A binder for this site on an HTH luxR-type domain-containing protein from Eubacteriales has to satisfy several kinds of chemistry at once. Small nonpolar side chains lie near exposed backbone carbonyls and serine hydroxyls, with acidic and basic residues around them. Covering such a surface displaces water, and the problem is to judge where a polar contact repays that cost and where nonpolar packing serves better.

Target sequence: MSWIDKIRMKKSRLGQPNFYENNGAYQQRLSLLTTLEYKIFMFLREGFSTEECSQRLNMKRSDVKAHVNSIYSKLNVISSAELIVKYREDS

Starting binder sequence: PPPDSQLTPRERLKRAIIRTLLRIRRRIYELMVMVRRALHAIARGLAGRVPPRSATEARFQGLSTRELYRTLRTLVRMFNVVDRLLDIVDDA

Predicted complex (target, then binder):
Amino acid sequence: MSWIDKIRMKKSRLGQPNFYENNGAYQQRLSLLTTLEYKIFMFLREGFSTEECSQRLNMKRSDVKAHVNSIYSKLNVISSAELIVKYREDS
Amino acid sequence: PPPDSQLTPRERLKRAIIRTLLRIRRRIYELMVMVRRALHAIARGLAGRVPPRSATEARFQGLSTRELYRTLRTLVRMFNVVDRLLDIVDDA
């Protein structure tokens, strides 16, 4: 069994291969985001904090946090670290 | 945001702490990206064919898959700790 096959067989929050889910599942989850949620998602994926998003979007931190929690639920992640690991595209 | 000269000493300290935590968080993010790139290169059969963008990335590219996952797990934990610290300071 190749190590690629082992990666594809399992998901994990802590460095196991959740980012090896097929592209269709990721694209379907991304389609659930509202326009504002997608904009916040792009900031989160680039490593911006909720504080930095609040400043750049001129939004209250509480409002940004609420949207971030919605994004986590829709993308099936528990943190921005997991979002970065799973949804950061390779160049 | 207002300049430091318009802030109380407590507000200046809070801003300084937040700036420091954000710099640390950014560095951890950069390290996570490097480790993730190394793992993706291995998964795509491109190990040894992706030029590193820094000496640090070159070191990650020399690690095994197991070592890379362990490193990524540690970085994720550190990132989450910094995020919790930012929430605490912001609420103070």

The binder meets the target with its first and third helices. All structures and binding effects here are computed, and none has been tested by experiment. Each candidate is built on the incumbent, the best design so far, and compared with it. Replacements always refer to binder residues.

Under R25->M/R26->N, the predicted interface becomes far weaker. In the starting design, R25 hydrogen-bonds to the target's G47 backbone and S80, and R26 to its E46 backbone. Methionine cannot donate these bonds and asparagine has much less reach, which may explain why the candidate finds no reliable placement. The two losses cannot be weighed separately.

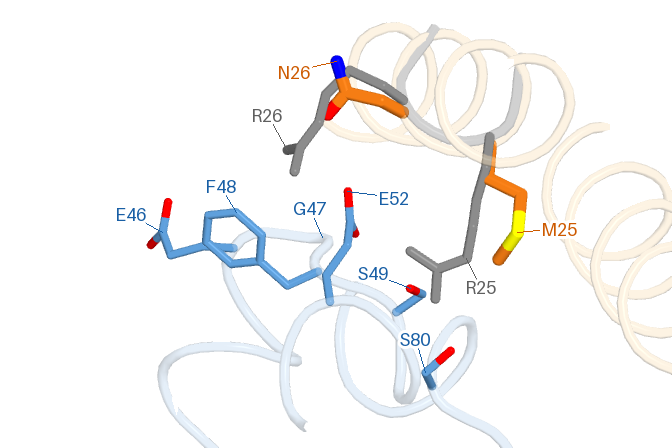
R25->M/R26->N laid onto the earlier pose near target E46, G47, S49 and S80, with old side chains gray, new ones orange and target residues blue. Throughout, dashed lines are the polar contacts of just the one model drawn; the text follows the consensus of the predictions, so the two can differ.

For L22->Y, the prediction is that binding worsens. Leucine rests against target E52; tyrosine keeps that contact and adds a hydrogen bond to S49. Elsewhere, however, binder R25 and F79 lose their contacts with target S80, and binder D87 loses its salt bridge to K65. The large ring may shift the binder enough to cost more than it gains.

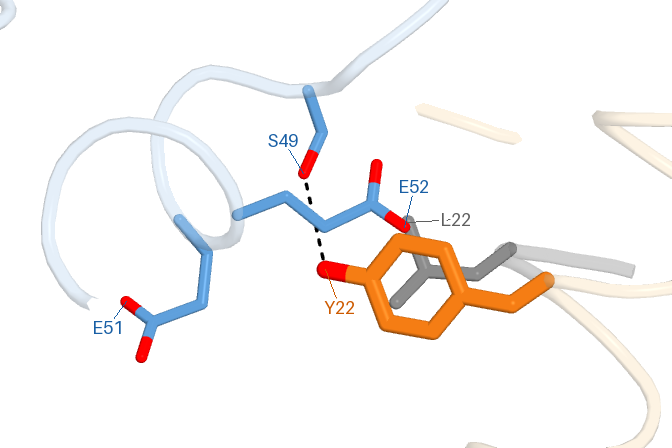
L22->Y beside target S49, E51 and E52.

With Y29->W/L72->K applied, binding is presumably much reduced. Y29 lies against target E46, G47 and I84, and L72 against V85. The candidate has no dependable pose, so its contacts are unknown. Crowding by the larger ring and a charge placed against valine are both plausible causes.

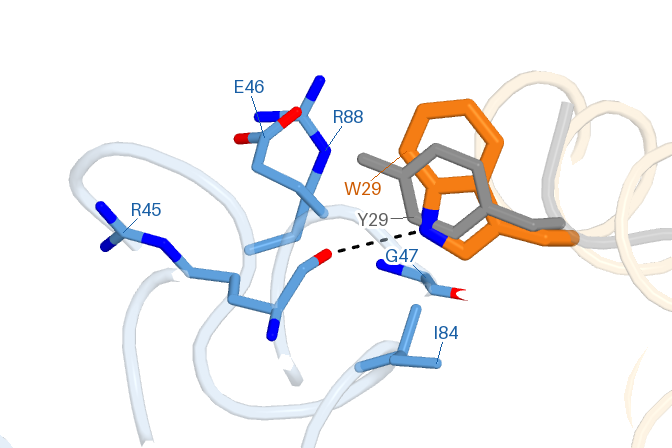
Y29->W among target R45, E46, G47, I84 and R88.

Provided D91->Y is present, the binder's modelled grip stays about the same. The aspartate only grazes target K65, and the tyrosine finds no lasting partner. This position seems to contribute little, and the starting design remains the incumbent.

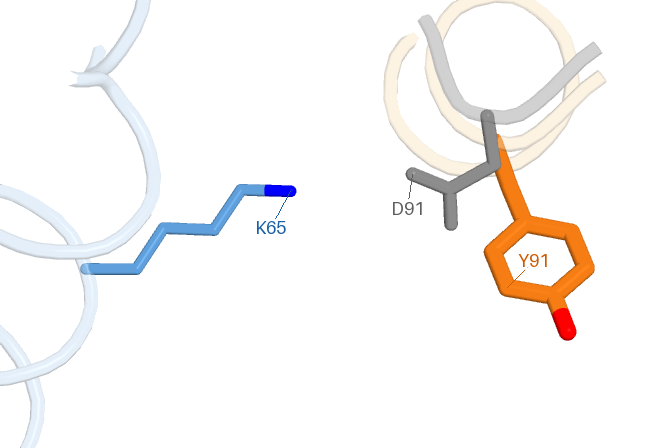
D91->Y near target K65.

Under D90->R, the interface is expected to become far weaker. Binder D90 forms a salt bridge with target R61 while sitting close to the like charge of E51. Arginine could in principle pair with E51, but it would also face R61. That repulsion may matter, although the modelled complex is too uncertain to show it.

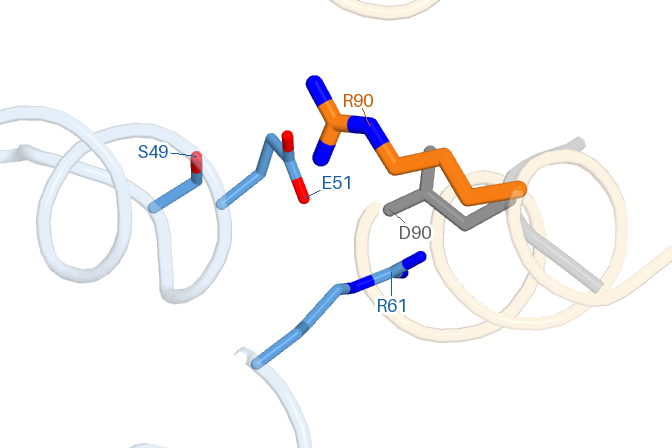
D90->R near target S49, E51 and R61.

For Y29->F, predicted binding improves. Removing the hydroxyl gives up hydrogen bonds to the target's R45 backbone and R88, while the ring stays against E46, G47 and I84. Binder V33 also gains contact with R88. The ring's packing appears to be what counts, and the hydroxyl's bonds may not have repaid the cost of taking it out of water. This candidate becomes the incumbent.

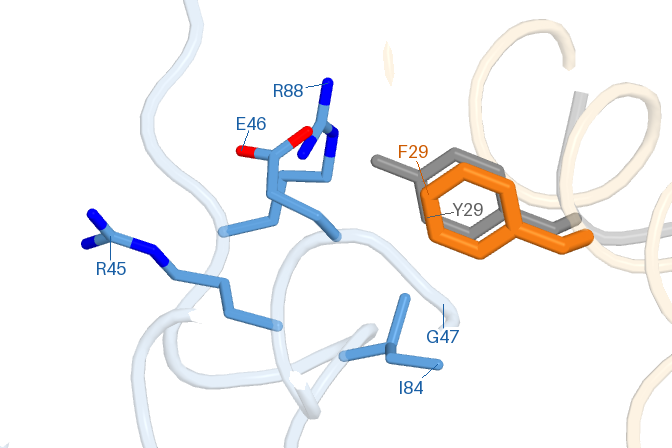
Y29->F among target R45, E46, G47, I84 and R88.

With F29->H/R37->I applied, computed binding is sharply reduced. No credible pose emerges. Binder R37 had no persistent target contact, so suspicion falls on putting a smaller, polar ring against target G47 and I84, though the pair does not isolate that effect.

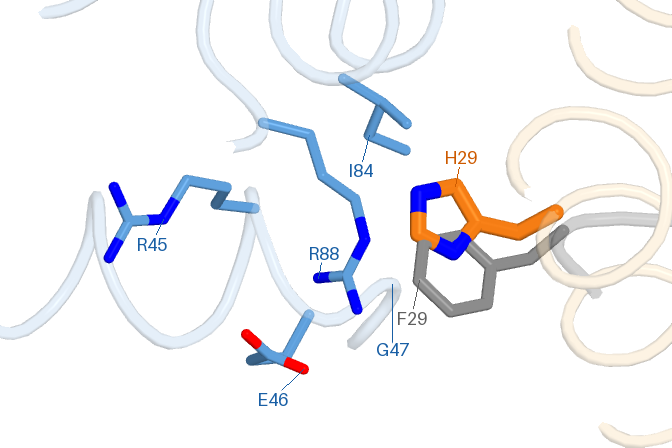
F29->H laid onto the earlier pose beside target E46, G47 and I84.

Provided D90->L is present, the binder's hold is predicted to loosen greatly. Leucine removes both the salt bridge to target R61 and the repulsion from E51. This incumbent may depend on the bridge, but the candidate cannot be placed firmly enough to tell.

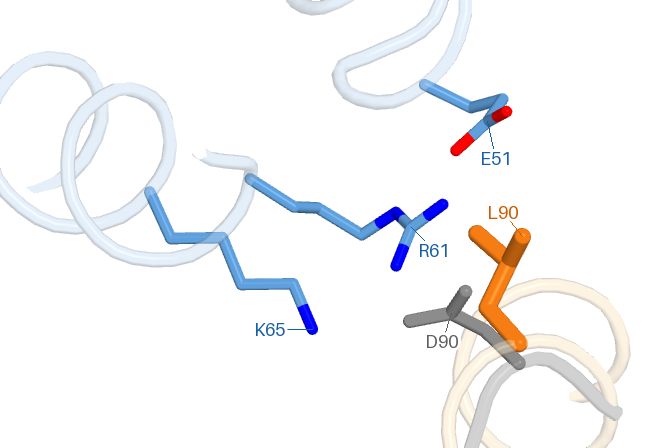
D90->L laid onto the earlier pose near target E51, R61 and K65.

Under M32->V/N80->L, the modelled interface becomes much weaker. Binder M32 covers target A81 and I84, while N80 only brushes S79 and A81. Valine is shorter and less suited to a helix, and leucine puts a nonpolar group near a serine. Either could contribute to the lack of a settled pose.

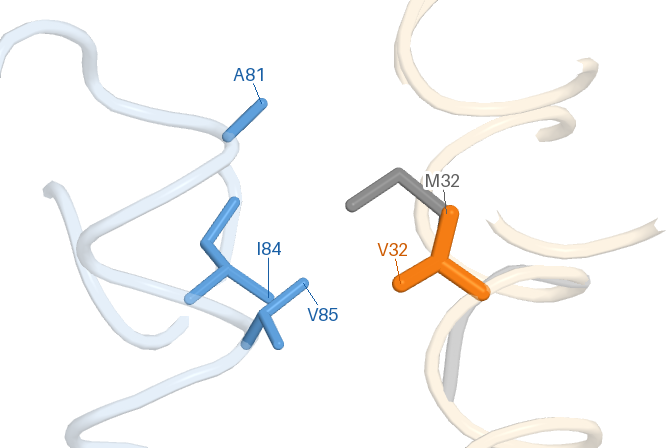
M32->V laid onto the earlier pose beside target A81, I84 and V85.

For V33->F/D91->Q, predicted binding worsens severely. Binder V33 sits against target R88, where a phenyl ring may not fit. Position 91 has already tolerated tyrosine, which makes position 33 the likelier cause, but there is no trustworthy structure to confirm a clash.

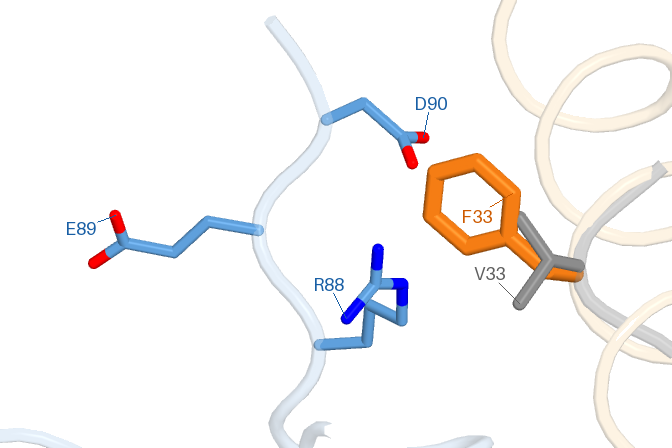
V33->F laid onto the earlier pose near target R88, E89 and D90.

With R25->H/Y69->W applied, binding is presumably far poorer. Histidine is unlikely to reach the target's G47 backbone as arginine does, and tryptophan adds bulk where Y69 meets target Q16 and F19. The binder's placement becomes uncertain, leaving both explanations open.

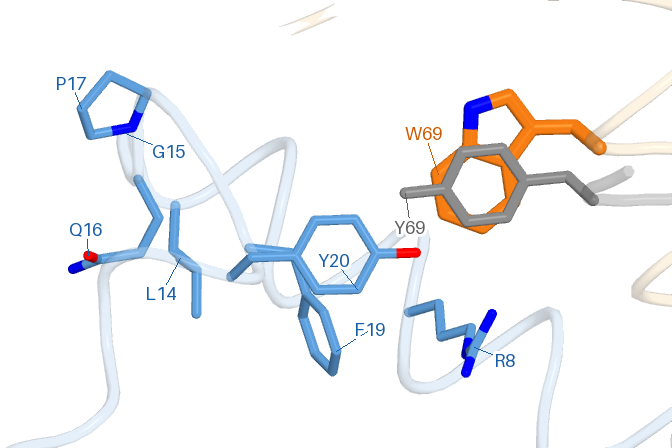
Y69->W near target L14, Q16, F19 and Y20.

Provided R25->L/Y69->V is present, the computed hold again loosens greatly. Leucine has no donor for the target's G47 backbone, and valine offers less surface to Q16 and F19. No well-defined complex results. Three candidates lacking R25 have now fared badly, which suggests that the arginine matters, although each carries a second replacement.

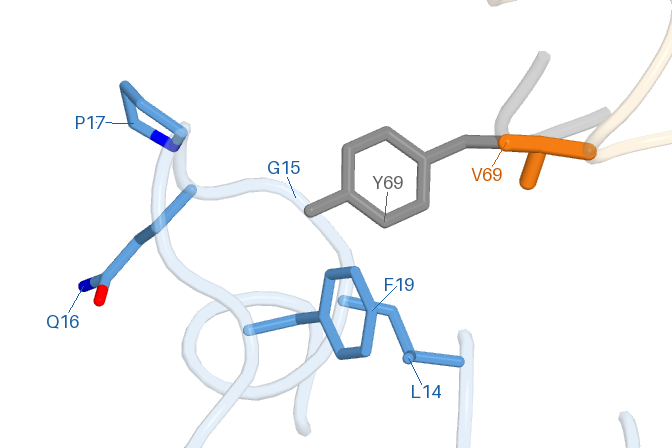
Y69->V laid onto the earlier pose near target Q16, P17 and F19.

Under L22->N, the predicted interface becomes neither stronger nor weaker. In this incumbent the leucine makes only glancing contact with target S49 and E52. Asparagine hydrogen-bonds to S49 and E51 and lies against E52, but binder R26 loses its bond to the G47 backbone and D87 its bridge to K65. Gains and losses seem to cancel, and the replacement is not kept.

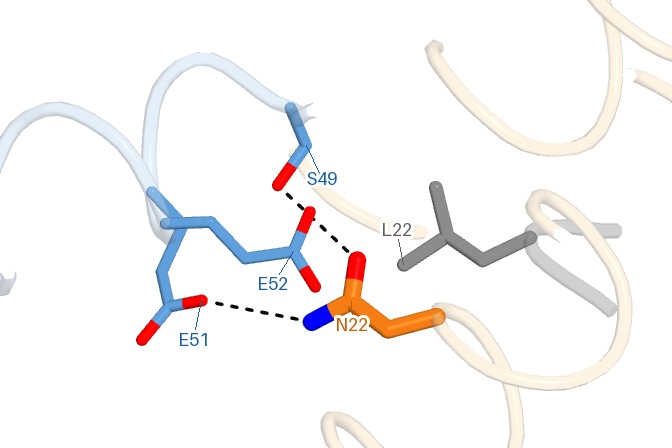
L22->N beside target S49, E51 and E52.

For L22->H/H40->R, modelled binding improves. H22 hydrogen-bonds to target S49 and rests on E52, using a smaller ring than tyrosine's. At position 40, histidine merely touched target D90, whereas arginine forms salt bridges with D90 and E21 and also contacts Y20. A long cationic side chain suits these acidic neighbours, though the gain cannot be assigned to either replacement alone. Both pass into the new incumbent.

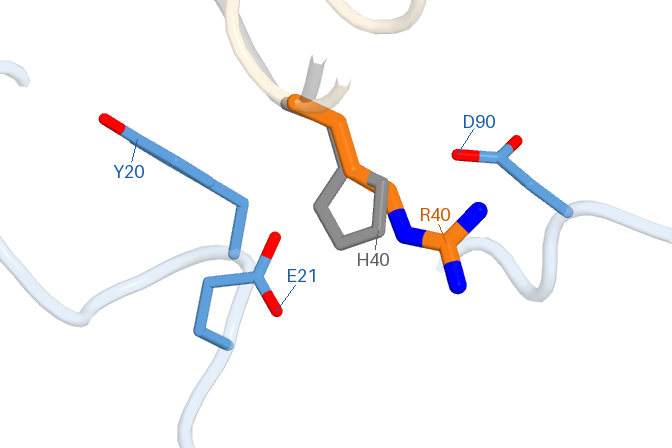
H40->R near target Y20, E21 and D90.

With F79->M/D90->L applied, binding is presumably enhanced. M79 keeps the phenylalanine's packing on target A81 and I84 but leaves S80, and binder N80 gains a hydrogen bond to target S79. L90 lies against target E51 and R61, giving up the salt bridge and the repulsion together.

The same D90->L was predicted to be very damaging on its own in an earlier incumbent. Flexible M79, or the H22 and R40 acquired since, may let the binder sit in a way that accommodates it, but the contacts do not settle which. The pair is carried forward.

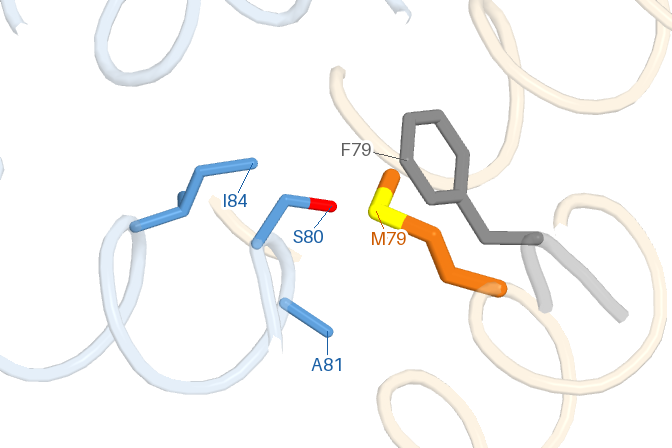
F79->M beside target S80, A81 and I84.

Provided R36->N is present, the expected hold is about unchanged. R36 bonds to the backbone of target V85 and R88 and forms a salt bridge with target D90. Asparagine keeps the V85 bond and adds one to Y20. Binder R40 also loses D90, but R37 takes up a bridge to it, so a neighbouring arginine apparently compensates. The incumbent stays.

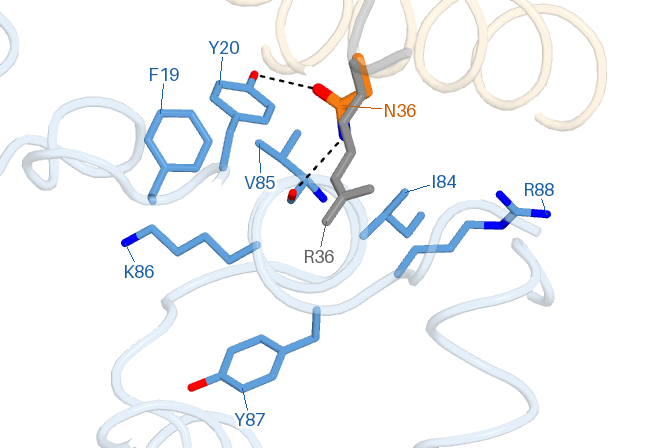
R36->N near target Y20, V85 and R88.

Under F29->R/R40->F, the predicted interface becomes far weaker. R29 bonds to the backbone of target R45 and E46 but no longer covers G47, and binder R26 loses both of its backbone bonds. F40 contacts target Y20 and R88 but forfeits the bridge to D90. Binder R36 loses its bond to R88 and sits near that residue's like charge. The pair seems to put charge where a ring fits and a ring where charge helps.

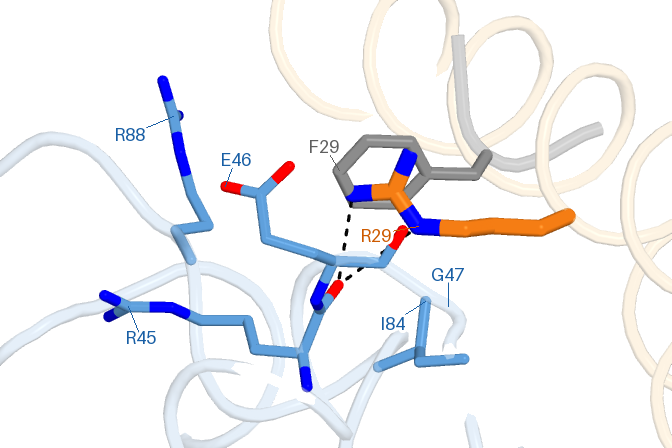
F29->R among target R45, E46, G47, I84 and R88.

For T65->I, computed binding holds. Neither threonine nor isoleucine keeps a regular contact with the target, so the added nonpolar surface appears to have nothing to cover. It is not adopted.

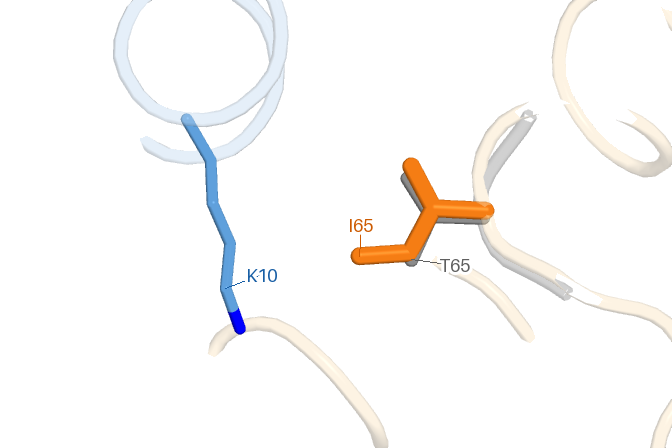
T65->I near target K10, with the old binder laid onto the new pose.

With R36->L/A38->V applied, binding is presumably maintained. Leucine retains the packing on target V85 without the arginine's polar bonds, and position 38 stays away from the target. Binder R40 now bonds to the R88 backbone and R44 bridges to target D90, while binder R25 and D83 lose their bonds to S80. Other arginines again seem to cover for R36, and the incumbent is retained.

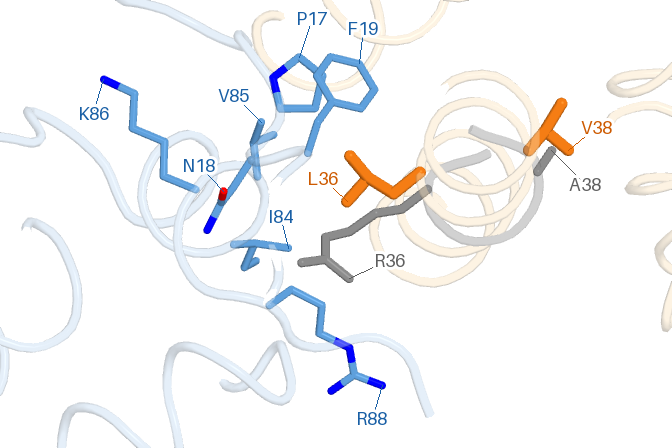
R36->L/A38->V with target F19, I84, V85 and R88.

The best design overall carries L22->H/Y29->F/H40->R/F79->M/D90->L. It is predicted to bind far better than the starting design, with a confidently modelled interface.

Final binder sequence: PPPDSQLTPRERLKRAIIRTLHRIRRRIFELMVMVRRALRAIARGLAGRVPPRSATEARFQGLSTRELYRTLRTLVRMMNVVDRLLDIVLDA

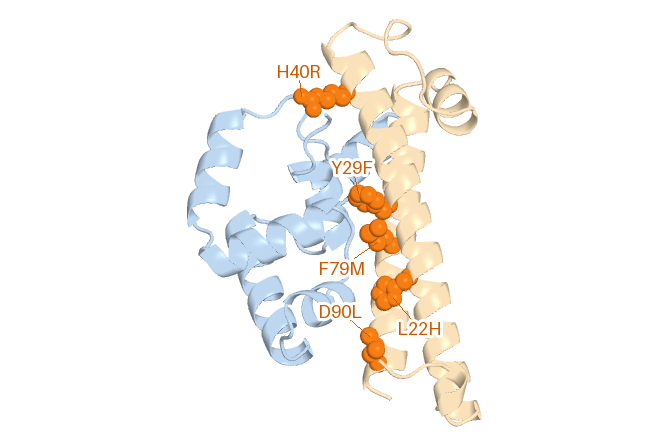
The whole final complex, with the target pale blue, the binder pale orange and side chains that differ from the start shown as orange spheres.

The predictions favor a nonpolar centre, with binder F29 over target G47 and I84, M32 and M79 over A81 and I84, V76 on A81 and L72 on V85. Phenylalanine is preferred to tyrosine at 29. Beside this centre, they favor long hydrogen-bond donors: R25 and R26 reach the target's E46 and G47 backbone, although they were never replaced in isolation. Binder R25 and D83 also bond to target S80, and binder N80 to S79.

At one edge, the models favor positive charge near target D90, supplied by R36 and R40. Position 36 also accepts asparagine or leucine, with V85 still covered and another arginine taking up the salt bridge. At the other edge, a modest polar side chain at 22 suits target S49 and E52. Leucine at binder position 90 is favored only in the later design, where binder D87 and D91 pair with target R61.

The predictions argue against tyrosine at 22 and arginine at 90. Less certainly, since these changes came in pairs, they disfavor polar or oversized side chains at 29, shortening 32, enlarging 33, replacing Y69, charging 72 and giving up R25 or R26. Nonpolar surface added where the target offers no steady partner, as at 65, brings no expected gain.